# Nanobody substitutions against an Arthrobacter YdhG-like protein

The target is a YdhG-like domain-containing protein from Arthrobacter.

Target sequence: MNEPSPAVDTLLERSDHPLRTTIMFLRTSILALPLPLGEHVKWNAPSYTHEGEDRVTFNLRPVDRVQLVLHRGAAVRDDVGTFVFADPSGLLAPITADRGTVGFTDLDDARAKQERFDALLLAWLQA

Starting nanobody, numbered sequentially along its chain: EVQLVESGGGVVQPGGSLRLSCVASRILGEYSFIAWYRQTPGNQRDWLATILGSSLTVYADSVKGRFTVSRDNAKNTVYLQMNSLRPEDTALYYCRDNRRGYWGQGTLVTVSS

Predicted complex (target, then binder):
């Protein structure tokens, strides 16, 4: 259903990130989600759009973990002051009302969190 | 490799209930990602509900509160309990193993008086 992007393939093939296998595992989980997603490169990282907006983006700068940013695009939205999201997973570390991060230390950690990660993303994409 | 078979579809009046079954031909293992979808003619399949692993469930907003997904591991079966059915719930219903990409053949639900 959700198609991998050749640009993301190329980005990851060229990457020397120490946790590249963890990044690949998480990518597979995201693409398997039952909601329509677009995958593309944005901000030098894999990013996932839903209903035309970037909602989930890898942050590949940390080398000791894999971080993802859950967000509602680059532009500040008019309703940010009233936006509320209840995280069903316990994985989200909030930054603002409509922005947060989730992190994974290695592949074992990503596997252990996979169910909660999938649930978090499904709930997030509907918000 | 893994086959999924839906059953339990039929004709029901508005406000009625049905329970659909999705039987897997093999044990799906510790983690599974089984999702229910429905499709009307000329449209894409719409996601309805997912059961993840043991019992973690997530629902599309359109069916929250009316549909419940559950799992019986001893029978390799995932269920979709549909309550308070409406004519717009008329569709072909599919289950899918989203991890492996396998689809069932579908079971038809018709909600009409």
């Amino acid at each position: 259903m959700n198609e991998p992007s050749p640009a993301v393939d190329t980005l990851l093939e060229r990457s020397d990130h120490p946790l590249r296998t963890t990044i690949m595992f998480l990518r597979t989980s995201i693409l398997a989600l039952p909601l329509p997603l677009g995958e593309h490169v944005k901000w030098n990282a894999p990013s996932y759009t839903h209903e035309g907006e970037d909602r989930v983006t890898f942050n590949l700068r940390p080398v000791d973990r894999v971080q993802l940013v859950l967000h509602r695009g680059a532009a500040v939205r008019d309703d940010v002051g009233t936006f509320v999201f209840a995280d069903p997973s316990g994985l989200l570390a909030p930054i603002t009302a409509d922005r947060g991060t989730v992190g994974f230390t290695d592949l074992d950690d990503a596997r252990a969190k996979q169910e909660r990660f999938d649930a978090l993303l499904l709930a997030w994409l509907q918000a | 490799e893994v086959q999924l078979v839906e059953s339990g579809g039929g004709v029901v009046q508005p406000g009625g209930s049905l329970r659909l079954s999705c039987v897997a031909s093999r044990i799906l293992g510790e983690y599974s990602f089984i999702a229910w979808y429905r499709q009307t003619p000329g449209n894409q399949r719409d996601w309805l509900a997912t059961i993840l692993g043991s019992s973690l469930t997530v629902y599309a907003d359109s069916v929250k509160g009316r549909f419940t997904v559950s799992r019986d591991n001893a029978k390799n079966t995932v269920y979709l309990q549909m309550n308070s059915l409406r004519p717009e719930d008329t569709a072909l219903y599919y289950c899918r193993d989203n991890r492996r990409g396998y689809w069932g053949q579908g079971t038809l639900v018709t909600v009409s008086s």

All structures and binding effects described here are computed, and none has been measured.

## CDR2 and CDR3

What happens when the binder takes p.Ser54Arg, p.Val58Phe and p.Arg100Ser together? Ser54 grazes target Glu115, Val58 rests on target Ala119 and Leu122, and Arg100 has no lasting contact. The variant is predicted to bind far better and becomes the best design so far.

Phe58 also reaches target Ala123, while Arg54 and Ser100 stay free. Binder Arg99 gains a salt bridge to target Asp118, Phe33 meets target Leu122, and Trp103 meets target Met1. Binder Trp47 and Thr50 loosen from Leu122, and Asp61 loses its hydrogen bond to target Gln126. A larger ring may suit this nonpolar helix face, but no single substitution can take the credit.

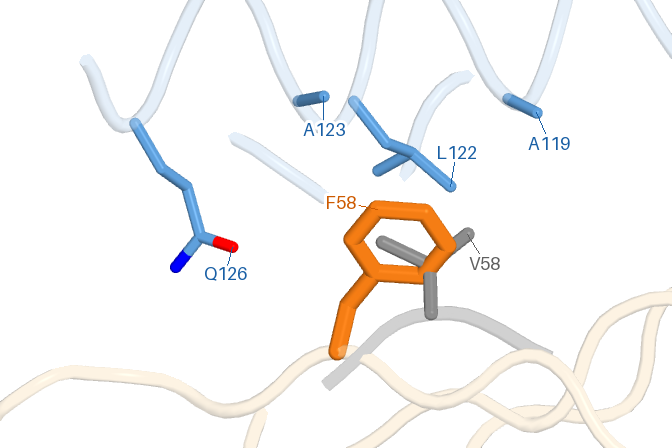
Binder p.Val58Phe beside target Ala119, Leu122 and Ala123, with the old side chain gray, the new one orange and target residues blue. The close-ups each come from a single predicted structure, whose polar contacts are dashed; the text follows the consensus of the predictions, so the two can differ.

How do p.Thr50Ile, p.Asn98Trp and p.Arg99His fare on this new design? Binder Thr50 brushes target Pro34 and Leu122, Asn98 hydrogen-bonds to the backbone of target Ala32, and Arg99 pairs with target Asp118. Predicted binding is far worse, and the model cannot place the variant reliably. Losing both polar links could explain this, though the effects cannot be separated.

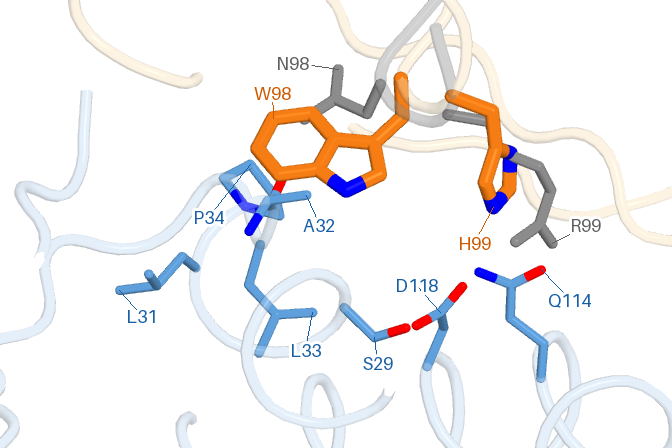
Binder p.Arg99His and p.Asn98Trp, overlaid on the earlier pose, near target Ala32 and Asp118.

What about p.Thr50Ser, p.Leu56Val and p.Arg96Ala? Binder Thr50 lightly meets target Pro34 and Leu122, Leu56 skims target Pro88 and Ala119, and Arg96 lies against target Met1. This variant is predicted to bind far worse, with no dependable pose. Each side chain shrinks, so lost packing is a possible cause.

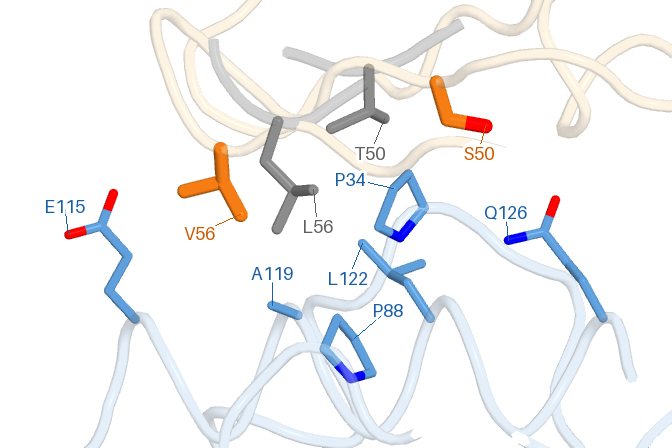
Binder p.Leu56Val and p.Thr50Ser near target Pro34, Pro88, Ala119 and Leu122.

What does p.Asn98His do alone? Binder Asn98 hydrogen-bonds to the backbone of target Ala32. With histidine, the design is predicted to bind far worse. His98 keeps that bond and adds contact with target Pro34, so the contacts do not explain the loss.

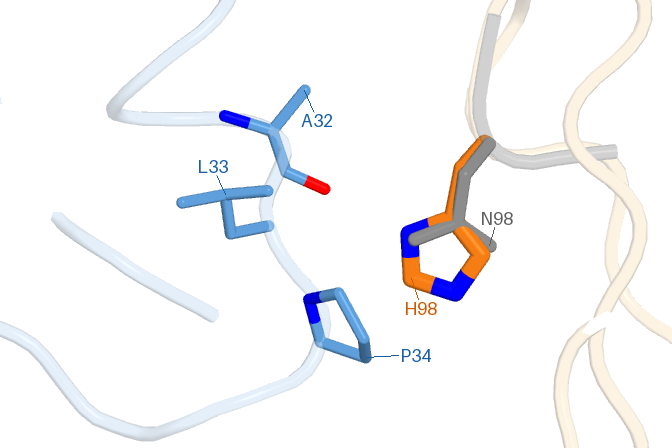
Binder p.Asn98His beside target Ala32, Leu33 and Pro34.

How does p.Leu52Arg affect the design? Binder Leu52 sits against target Asp118 and Ala119. The variant is predicted to bind far worse and has no trustworthy placement. Despite the acid nearby, a long, charged side chain may fit poorly where leucine lies close to the helix.

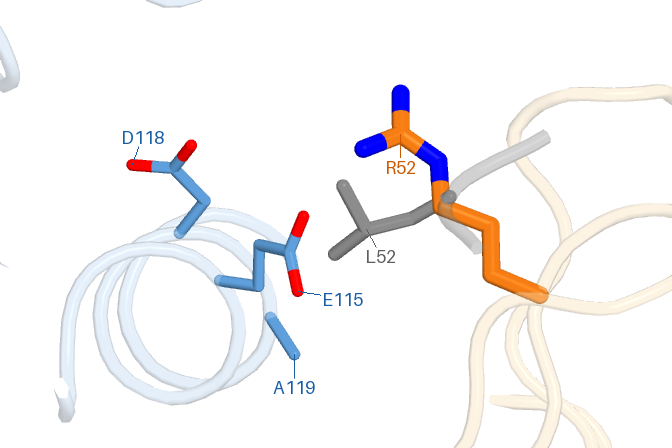
Binder p.Leu52Arg near target Glu115, Asp118 and Ala119.

What follows from the reversal p.Arg54Ser? Binder Arg54 has no persistent target contact. Predicted binding is about the same, and Arg54 is retained. Serine makes no lasting contact either, which suggests that the earlier gain owes more to p.Val58Phe, p.Arg100Ser or both.

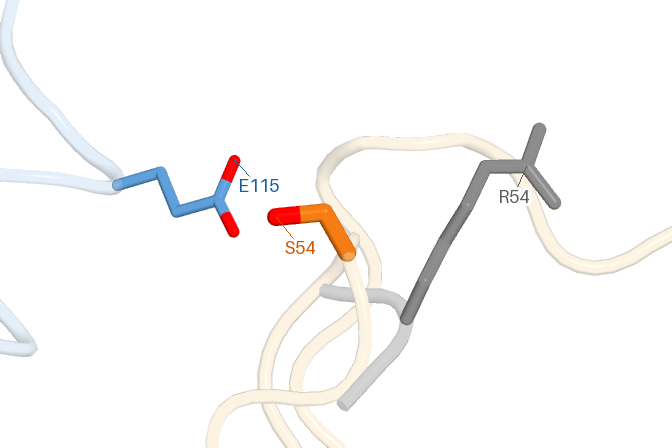
Binder p.Arg54Ser near target Glu115.

## Around the target's Pro34 and Met1

What is the effect of p.Phe33Leu in CDR1? Binder Phe33 presses against target Leu33, Pro34, Asp118 and Leu122. The variant is predicted to bind better and becomes the best design so far, the base for what follows. The new leucine only grazes target Ala32, Pro34 and Asp118. Lighter contact comes with a better prediction, perhaps because an aromatic ring crowds the space between the target's loop and helix.

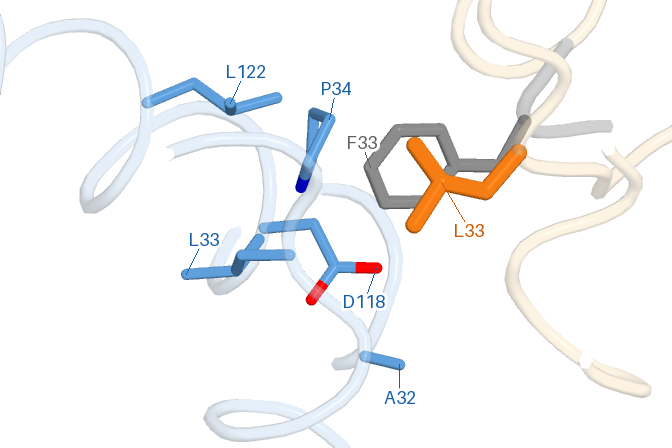
Binder p.Phe33Leu among target Ala32, Leu33, Pro34, Asp118 and Leu122.

And p.Arg96Ile? Binder Arg96 now just brushes target Met1. Isoleucine is predicted to bind far worse, leaving the pose uncertain. So slight a contact hardly explains this, and the arginine may instead support the binder's own CDR3.

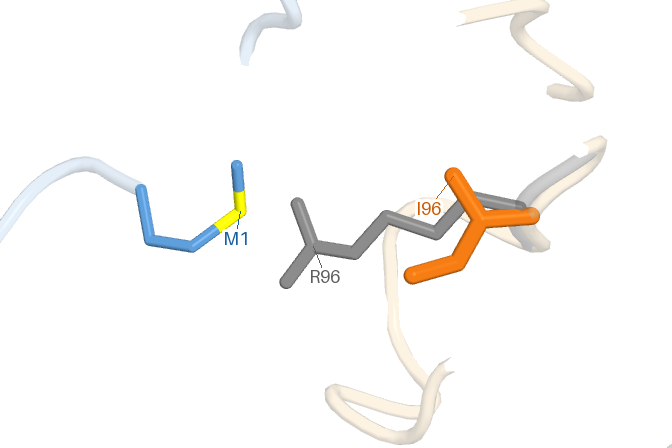
Binder p.Arg96Ile, overlaid on the earlier pose, near target Met1.

## Along the target's helix, from Gln114 to Gln126

How do p.Tyr31Lys, p.Tyr59Ser and p.Asn98Met work together? Binder Tyr31 lies against target Gln114 and Glu115, the backbone of Tyr59 hydrogen-bonds to target Gln126, and Asn98 bonds to target Ala32. The combination is predicted to bind far worse and cannot be positioned with confidence. Methionine cannot reproduce asparagine's hydrogen bond, but the other substitutions may also contribute.

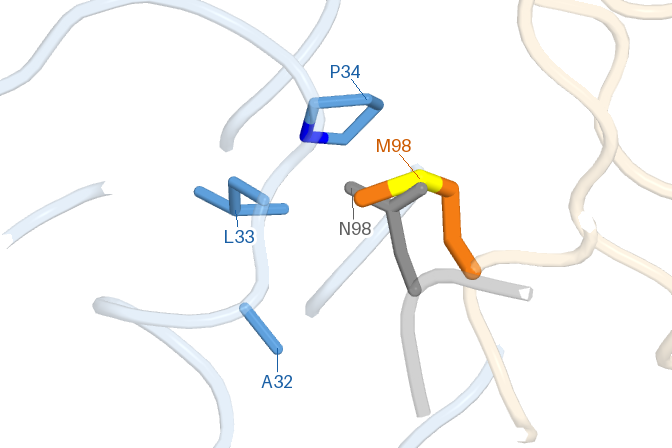
Binder p.Asn98Met beside target Ala32, Leu33 and Pro34.

What comes of p.Gly53Arg, p.Phe58Tyr and p.Arg99Lys? Binder Gly53 skims target Glu115, Phe58 covers target Ala119, Leu122 and Ala123, and Arg99 meets target Gln114 while pairing with Asp118. Binding is predicted to be far worse, and no reliable pose emerges. Bulk in place of glycine, a hydroxyl on a nonpolar patch or lysine's different reach could each be responsible.

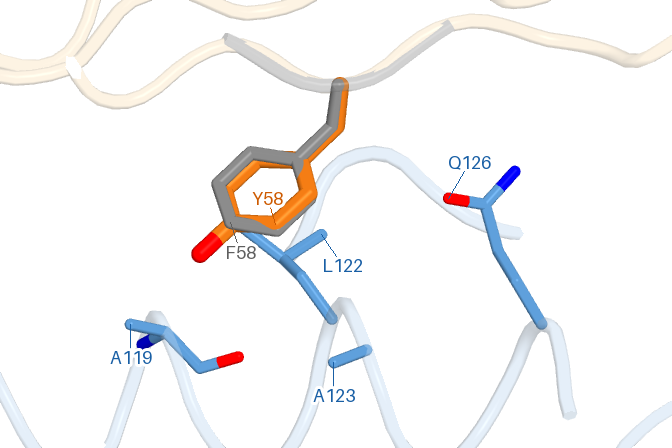
Binder p.Phe58Tyr, overlaid on the earlier pose, near target Ala119, Leu122 and Ala123.

What if the binder takes p.Leu33Thr, p.Phe58Leu and p.Tyr59Ala? Its Leu33 grazes target Ala32, Pro34 and Asp118, Phe58 covers target Ala119, Leu122 and Ala123, and Tyr59 bonds through its backbone to target Gln126. The variant is predicted to bind far worse, with its placement unresolved. Together these substitutions remove much nonpolar surface, which may be the cause.

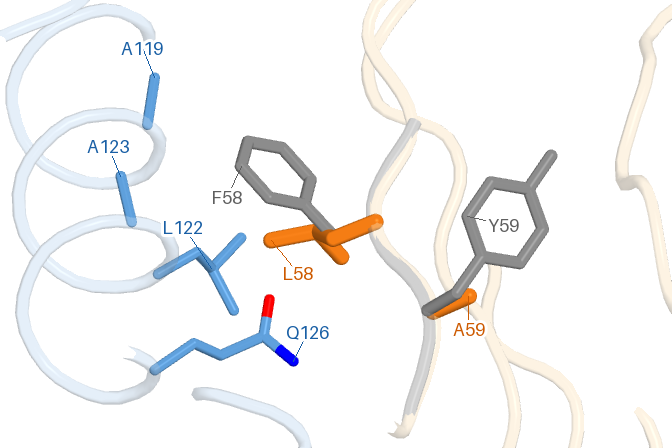
Binder p.Phe58Leu and p.Tyr59Ala, overlaid on the earlier pose, near target Leu122 and Gln126.

What does p.Arg99Leu do by itself? Binder Arg99 rests on target Gln114 and forms the salt bridge to Asp118. The design is predicted to bind far worse. Leu99 contacts target Glu115 instead, and the pose shifts. Binder Arg26 pairs with Glu115 and Tyr31 reaches target Ser89 and Arg116, while Tyr37, Trp47 and Leu52 leave target Pro34, Gln126 and Glu115, respectively. The lost salt bridge probably helps hold the binder in position.

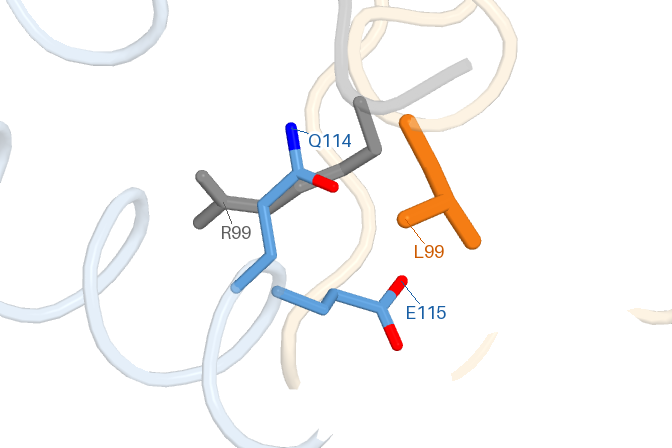
Binder p.Arg99Leu near target Gln114 and Glu115, with the old binder laid onto the new pose.

And p.Arg99Phe? It replaces the same binder arginine beside target Gln114 and Asp118. This variant is predicted to bind far worse, without a credible pose. Like leucine, phenylalanine cannot pair with an acid, which supports the inference that the salt bridge matters.

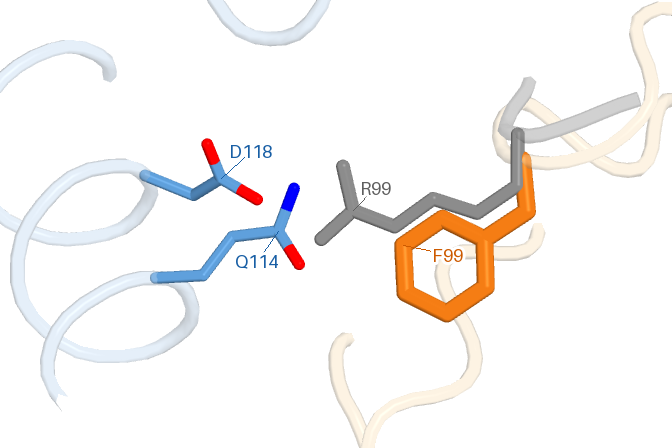
Binder p.Arg99Phe, overlaid on the earlier pose, near target Gln114 and Asp118.

How does p.Tyr59Phe compare? Binder Tyr59 hydrogen-bonds to target Gln126 through its backbone. The variant is predicted to bind about equally well, and Tyr59 stays. Phe59 keeps the bond, so the hydroxyl appears dispensable.

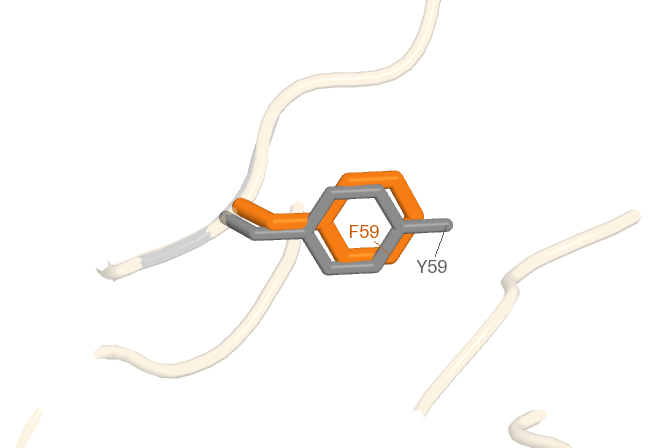
Binder p.Tyr59Phe, with no target residue close enough to be drawn.

## CDR1 and the edges of the interface

What happens with p.Arg96Asp? Binder Arg96 has only its glancing contact with target Met1. Reversing the charge is predicted to make binding far worse, and the pose becomes unreliable. As with isoleucine, the contacts offer little explanation, leaving a structural role for arginine possible.

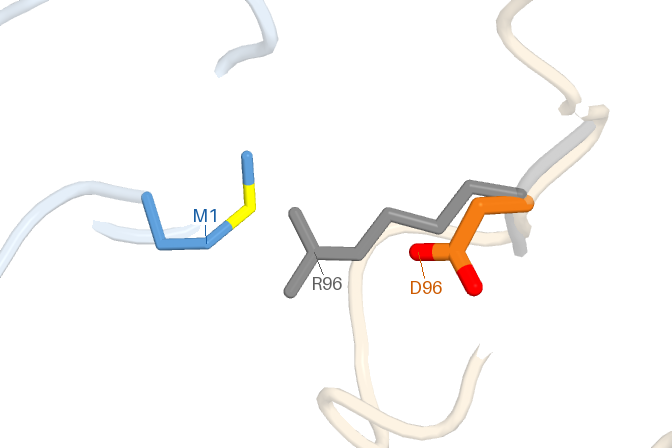
Binder p.Arg96Asp, overlaid on the earlier pose, near target Met1.

How do p.Leu56Phe, p.Phe58Leu and p.Tyr59Ser fare? Binder Leu56 brushes target Glu115 and Ala119, Phe58 covers target Ala119, Leu122 and Ala123, and Tyr59 bonds to target Gln126. The trio is predicted to bind far worse. Phe56 meets target Pro88, Ala119 and Leu122, while Leu58 lies on Leu122 and Gln126. Ser59 keeps the backbone bond, and binder Ala35 reaches target Pro34. A ring at 56 may not make up for one lost at 58, although no substitution is isolated.

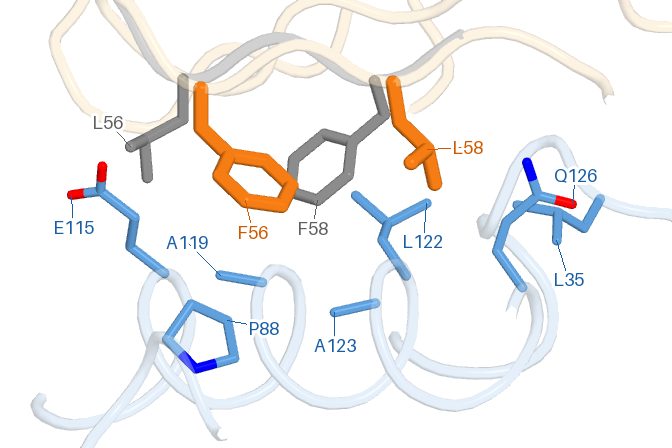
Binder p.Phe58Leu and p.Leu56Phe near target Pro88, Ala119, Leu122 and Gln126.

What about p.Tyr31Val? Binder Tyr31 leans on target Gln114 and Glu115. Predicted binding is essentially unchanged, and Tyr31 is kept. Valine only skims those residues, suggesting that the ring's packing adds little.

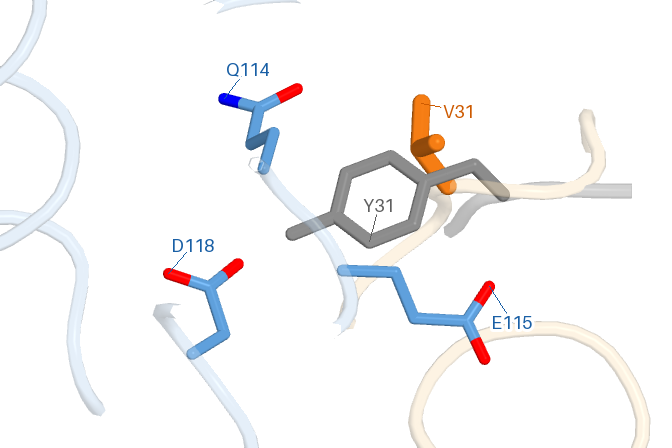
Binder p.Tyr31Val near target Gln114, Glu115 and Asp118.

What does p.Leu33Tyr bring? Binder Leu33 lightly touches target Ala32, Pro34 and Asp118. The variant is predicted to bind far worse. Tyr33 presses on target Pro34, Asp118 and Leu122, much as phenylalanine does. Crowding would fit both aromatic residues, and the hydroxyl may add a cost of its own.

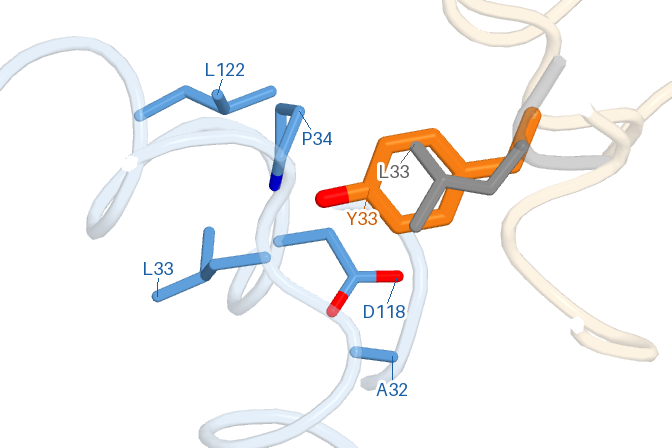
Binder p.Leu33Tyr among target Pro34, Asp118 and Leu122.

How does p.Glu30Lys affect the design? Binder Glu30 has no lasting target contact. With lysine, it is predicted to bind far worse. Lys30 also stays free, yet the pose shifts. Binder Tyr31 hydrogen-bonds to the backbone of target Pro88 and meets Arg116 and Ala119, while Tyr37, Trp47 and Leu52 lose target Pro34, Gln126 and Glu115, respectively. The charge reversal may act indirectly, through the shape or electrostatics of CDR1.

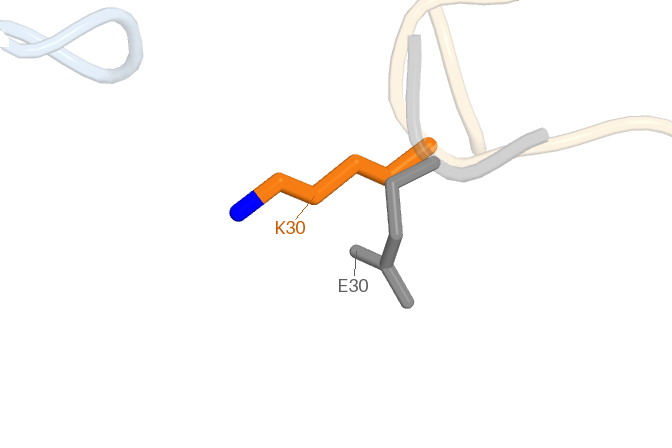
Binder p.Glu30Lys, with the old binder laid onto the new pose and no target residue close enough to be drawn.

## What this target wants from a binder

The best design overall carries p.Phe33Leu, p.Ser54Arg, p.Val58Phe and p.Arg100Ser. It is predicted to bind far better than the starting nanobody, with a confidently modelled interface.

Final sequence: EVQLVESGGGVVQPGGSLRLSCVASRILGEYSLIAWYRQTPGNQRDWLATILGRSLTFYADSVKGRFTVSRDNAKNTVYLQMNSLRPEDTALYYCRDNRSGYWGQGTLVTVSS

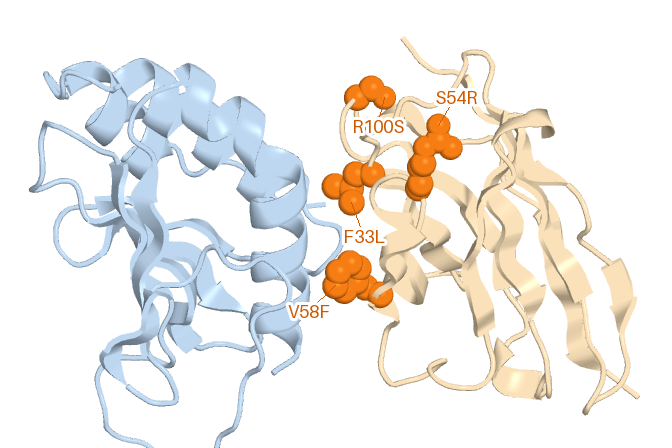
The whole final complex, with the target pale blue, the binder pale orange and side chains that differ from the start as orange spheres.

Along the target's helix, the predictions favor binder Arg99 paired with target Asp118, and leucine at binder position 52 against target Glu115, Asp118 and Ala119. Binder Phe58 appears to suit the nonpolar patch of target Ala119, Leu122 and Ala123, though it is never changed alone. Binder position 59 holds target Gln126 through its backbone and accepts tyrosine or phenylalanine.

Near the target's Pro34 loop, they favor asparagine at binder position 98, bonded to the backbone of target Ala32, and leucine at binder position 33. Binder Tyr37, Trp47 and Thr50 surround target Pro34, and Trp103 meets target Met1. There is some latitude at binder position 31 for tyrosine or valine, and at 54 for arginine or serine.

The predictions argue against aromatic bulk at binder position 33, arginine at 52, histidine at 98 and nonpolar residues at 99. They also favor keeping binder Arg96 and Glu30, which touch the target little or not at all, yet whose replacements are predicted to bind far worse.